A minibinder for a TolB N-terminal domain-containing protein

The binder covers a surface of strands and loops, bordered by a short stretch of helix, on a TolB N-terminal domain-containing protein from the Bacteroidota/Chlorobiota group. All structures and binding effects here are computed estimates that only experiments could confirm.

Target sequence: MKKFAVIFVLSFIFCNYFSYSQPSGQIRVAVLPFENADGRMEFNTWSYKIQDSLTKYLKARDSEEYNYCVVPMDSIEAVLAEMNIDPTSPEYESDMWKAVEKLKCSRVIMGNFNVRGGKFLINCYIYIVDYKLADPRYQVKDIFKDMDKIYEAVPEIGNKLRPALLEKTQ

Starting binder: SVEEEFRRLLDKFKDNPLEDISDDDKRQLVRLYIDLLKNGELKNASDLSIDDQVVLVRALYALRDIDDPLIEEFKEVQRQQ

Each candidate carries replacements in the binder and is compared with the template, the best design so far.

Problem: Is the candidate with serine in place of Ala45 expected to keep, gain or lose binding?

Solution: Likely to gain binding. Alanine, in a binder loop, rests against the target's Leu133. Serine instead hydrogen-bonds to the target's Trp97 and Lys132 backbone, suggesting that a small polar group suits this spot. Ser45 joins the template.

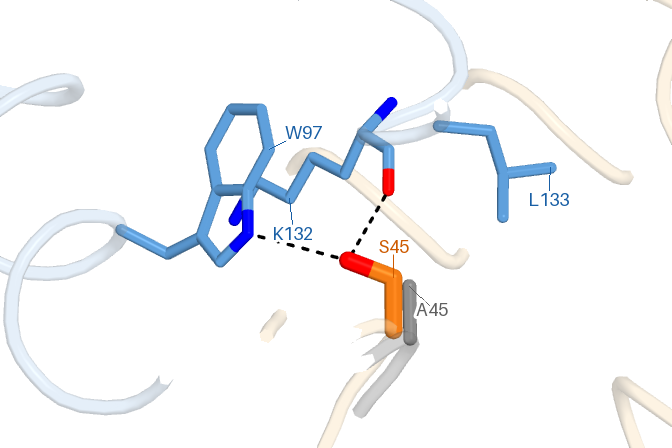
Serine in place of Ala45 near the target's Trp97, Lys132 and Leu133, with the old side chain gray, the new one orange and target residues blue. Dashes in these pictures mark polar contacts in a single prediction; the description keeps to bonds found in a majority of the models.

Problem: True or false: methionine in place of Gln78 would boost predicted affinity.

Solution: False; predicted affinity goes down. Glutamine, in helix 4, lies against the target's Tyr131 and Lys132 and hydrogen-bonds to the Tyr131 backbone. Methionine loses that bond and the Lys132 packing, while the binder's Ser45 lets go of Trp97. Which loss matters is unclear.

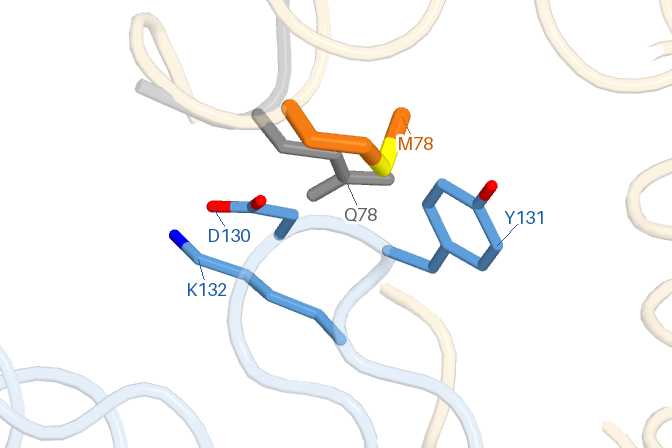
Methionine in place of Gln78, with the target's Asp130, Tyr131 and Lys132.

Problem: Would leucine in place of Tyr33, together with proline in place of Phe74, hurt the binder's modelled grip?

Solution: Yes, it is predicted to weaken greatly. Tyr33, in helix 2, grazes the target's Leu133, and Phe74, in helix 4, meets Tyr131 and Leu133. The candidate has no reliable bound arrangement. Proline may disrupt the helix, but the effects of the two replacements cannot be separated.

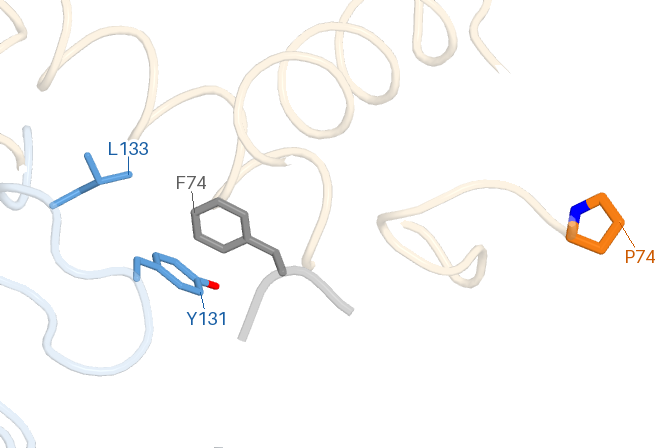
Proline in place of Phe74, overlaid on the template's pose, with the target's Tyr131 and Leu133.

Problem: With phenylalanine in place of Tyr61, is binding expected to hold, rise or fall?

Solution: Likely to rise. Tyrosine, in helix 3, sits against the target's Ile128, Tyr131, Pro136 and Arg137 and hydrogen-bonds to Asp135 and Arg137. Phenylalanine keeps the packing without those bonds, so the hydroxyl may not repay the cost of shedding water. Phe61 is carried forward.

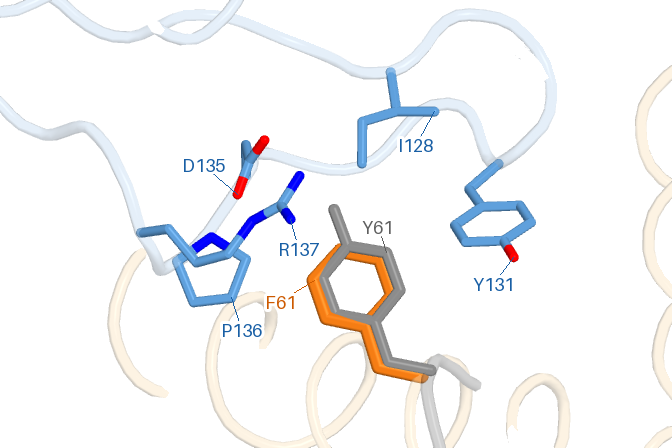
Phenylalanine in place of Tyr61, with the target's Ile128, Tyr131, Asp135, Pro136 and Arg137.

Problem: True or false: tyrosine in place of Phe74 would raise predicted affinity.

Solution: False; it falls in the model. Tyrosine still touches the target's Tyr131 and hydrogen-bonds to its backbone, but the binder's Gln78 loses its own bond there. The ring also leaves Leu133, so the trade probably sacrifices useful nonpolar contact.

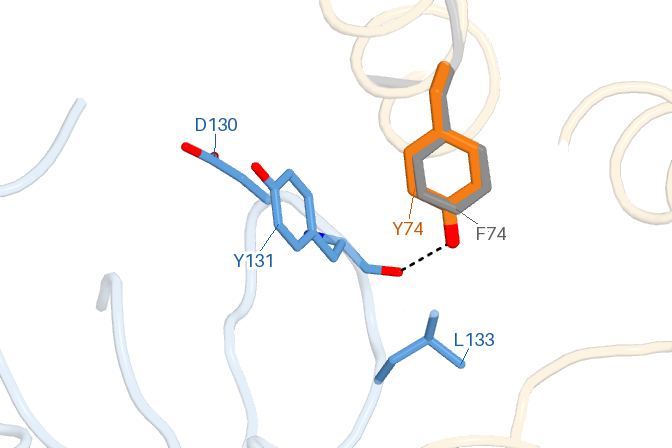
Tyrosine in place of Phe74, with the target's Asp130, Tyr131 and Leu133.

Problem: Would valine in place of Gln81 hurt the predicted grip?

Solution: Yes, it is expected to weaken binding. This terminal glutamine only brushes the target's Glu101 and Lys132, and valine brushes just Lys132. Elsewhere, the binder's Asn44 loses its bond to the Ser94 backbone and Asp51 its salt bridge to Lys141. The local contacts do not explain the result.

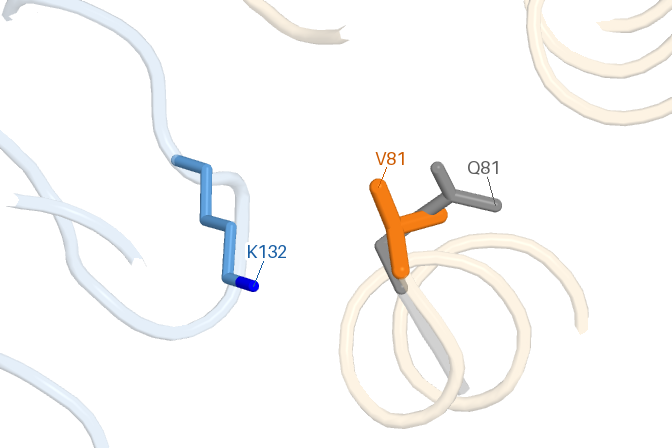
Valine in place of Gln81, with the target's Lys132.

Problem: Should the candidate with valine in place of Leu60 keep, gain or lose binding?

Solution: Likely to lose a great deal. Leucine, in helix 3, leans on the target's Tyr131. Valine touches Leu133 as well, but the binder shifts and its Asn44 gives up contacts with Ser94 and Trp97. The shorter, branched side chain may seat the helix differently.

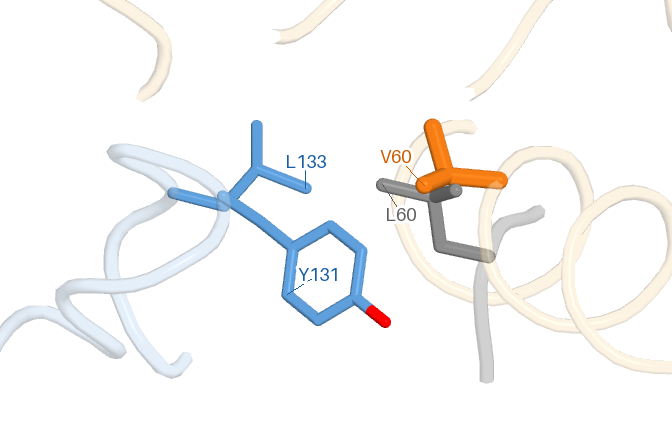
Valine in place of Leu60, with the target's Tyr131 and Leu133.

Problem: True or false: glutamine in place of Val54, together with glutamate in place of Arg64, would boost predicted affinity.

Solution: True, predicted affinity goes up. Both sit in helix 3. Gln54 keeps valine's contact with the target's Pro136, adds Ala134 and hydrogen-bonds to Gln139. Glu64 removes a positive charge near the target's Arg137 and hydrogen-bonds to Tyr131. Either or both could be responsible, and both enter the template.

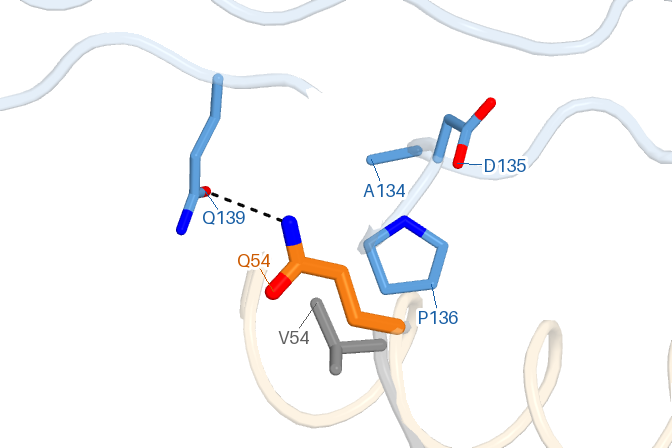
Glutamine in place of Val54, with the target's Ala134, Asp135, Pro136 and Gln139.

Problem: Would tryptophan in place of Asp51 hurt the modelled grip?

Solution: No, predicted binding holds about steady. Aspartate, in helix 3, forms a salt bridge with the target's Lys141, whereas tryptophan finds no lasting contact. The bridge seems to add little, as is common for charge pairs exposed to water. The template keeps Asp51.

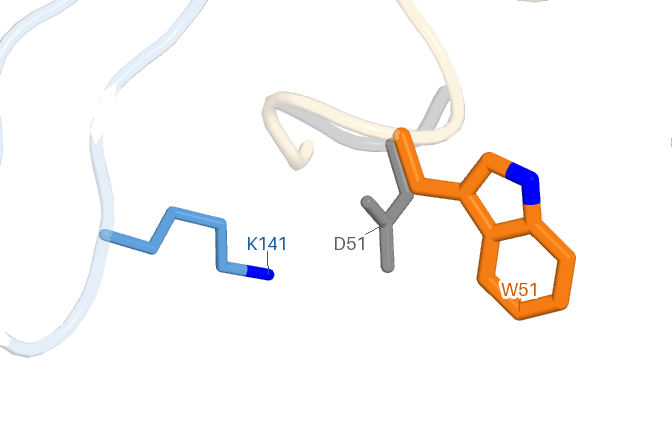
Tryptophan in place of Asp51, with the target's Lys141.

Problem: Is binding expected to hold, rise or fall with isoleucine in place of Phe61?

Solution: Likely to fall sharply. Isoleucine touches only the target's Arg137, abandoning Ile128, Tyr131 and Pro136. Nonpolar character alone seems insufficient without the reach and flat face of a ring.

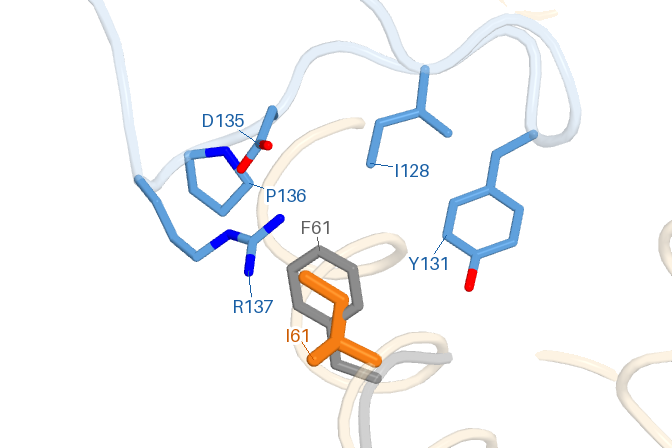
Isoleucine in place of Phe61, with the target's Ile128, Tyr131, Asp135, Pro136 and Arg137.

Problem: True or false: glutamate in place of Phe61 would improve predicted affinity.

Solution: False; computed affinity goes down. Glutamate forms a salt bridge with the target's Arg137 but loses the ring's packing. Pairing charges may soften the loss compared with isoleucine, yet apparently cannot make up for it.

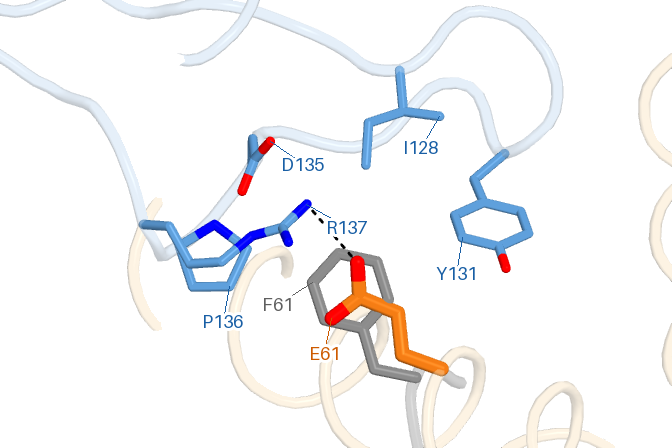
Glutamate in place of Phe61, with the target's Ile128, Tyr131, Asp135, Pro136 and Arg137.

Problem: Would alanine in place of Gln78 loosen the predicted grip?

Solution: No, binding is expected to stay about level. Alanine loses glutamine's packing against the target's Lys132 but retains the Tyr131 contact and the backbone hydrogen bond to Lys132. Methionine lost the same packing, so its setback probably has another cause. Gln78 stays.

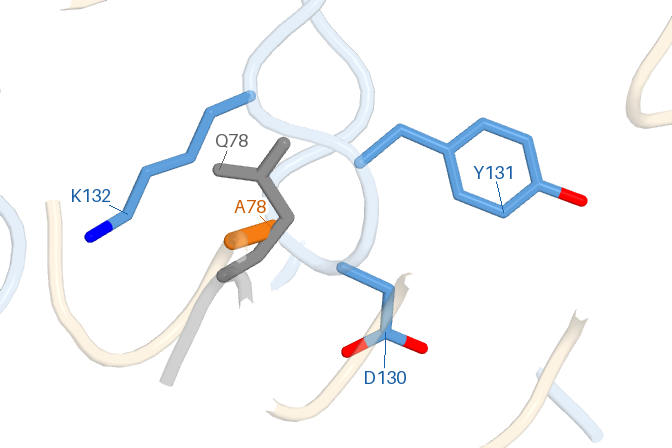
Alanine in place of Gln78, with the target's Asp130, Tyr131 and Lys132.

Problem: Is the candidate with glutamate in place of Tyr33 expected to keep, gain or lose binding?

Solution: Likely to lose binding. In this template tyrosine rests on the target's Leu133, while glutamate makes no stable contact. The binder's loop also rearranges, with Asn44 losing contacts to Ser94 and Ser45 its bond to Trp97. The ring may help support that loop.

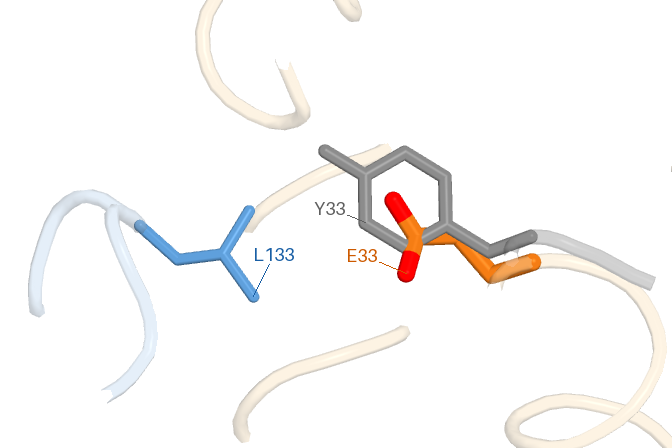
Glutamate in place of Tyr33, with the target's Leu133.

Problem: True or false: glutamate in place of Gln53 would boost predicted affinity.

Solution: False; predicted affinity drops steeply. Glutamate preserves this helix 3 position's packing against the target's Leu133 and Ala134 and its bond to the Ala134 backbone, but loses the hydrogen bond to Glu93. A hydrogen-bond donor has become a negative charge near another, which probably repels it.

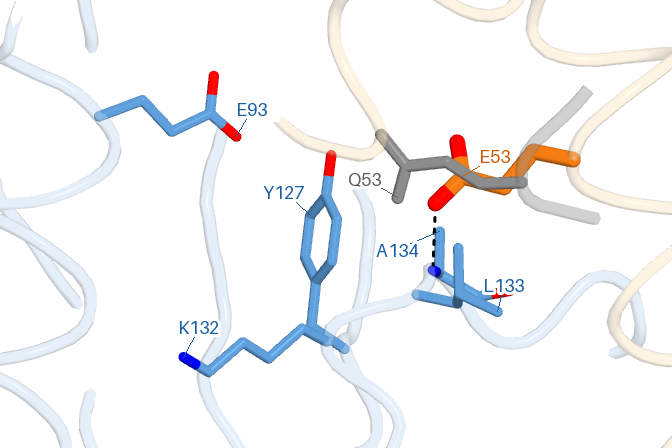
Glutamate in place of Gln53, with the target's Glu93, Tyr127, Lys132, Leu133 and Ala134.

Problem: Would tryptophan in place of Phe61 hurt the modelled grip?

Solution: No, predicted binding is about the same. Tryptophan covers the target residues that phenylalanine does and adds Asp135, while the binder's Phe74 slips off Leu133. The site seems to accept a larger ring without rewarding it, and Phe61 stays.

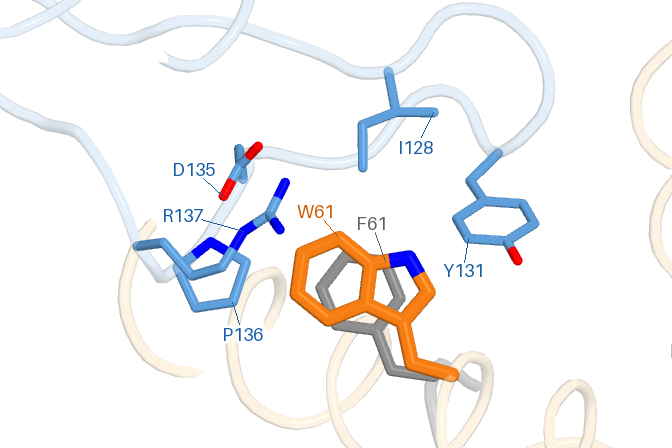
Tryptophan in place of Phe61, with the target's Ile128, Tyr131, Asp135, Pro136 and Arg137.

Problem: With leucine in place of Phe74, is binding expected to hold, rise or fall?

Solution: Likely to fall. Leucine retains the target's Tyr131 but, like tyrosine, misses Leu133. The binder's Val57 and Phe61 also lose touch with Tyr131, and a new salt bridge from its Lys75 to the target's Asp130 apparently does not compensate.

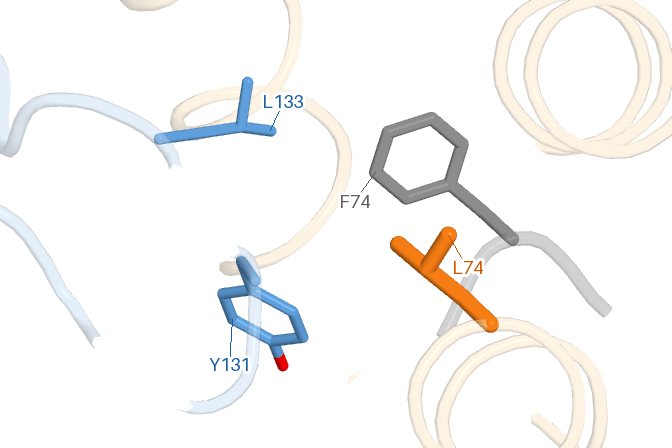
Leucine in place of Phe74, with the target's Tyr131 and Leu133.

The best design carries Ser45, Gln54, Phe61 and Glu64, and is predicted to bind far better than the starting binder, with a confidently modelled interface.

Final binder: SVEEEFRRLLDKFKDNPLEDISDDDKRQLVRLYIDLLKNGELKNSSDLSIDDQQVLVRALFALEDIDDPLIEEFKEVQRQQ

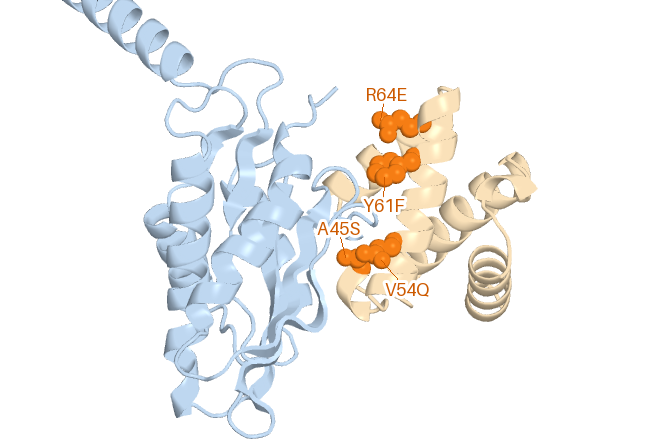
The final complex, with the target pale blue, the binder pale orange and side chains that differ from the start as orange spheres.

The predictions favor a binder that covers the target's Tyr131, Leu133 and Pro136 with well-fitted nonpolar side chains: phenylalanine or tryptophan at binder position 61, leucine at 60 and phenylalanine at 74, with tyrosine retained at 33. Around these, they favor Ser45 bonding to the target's Trp97, neutral Gln53 bonding to Glu93, and Gln54 with Glu64, tested only as a pair. The binder's Asp51 seems dispensable, and position 78 tolerates alanine.

The predictions discourage glutamate at 33, 53 or 61, shorter aliphatic side chains at 60, 61 or 74, a hydroxyl on the ring at 61 or 74, methionine at 78 and valine at 81. On this surface, a new salt bridge is not expected to repay the loss of aromatic packing.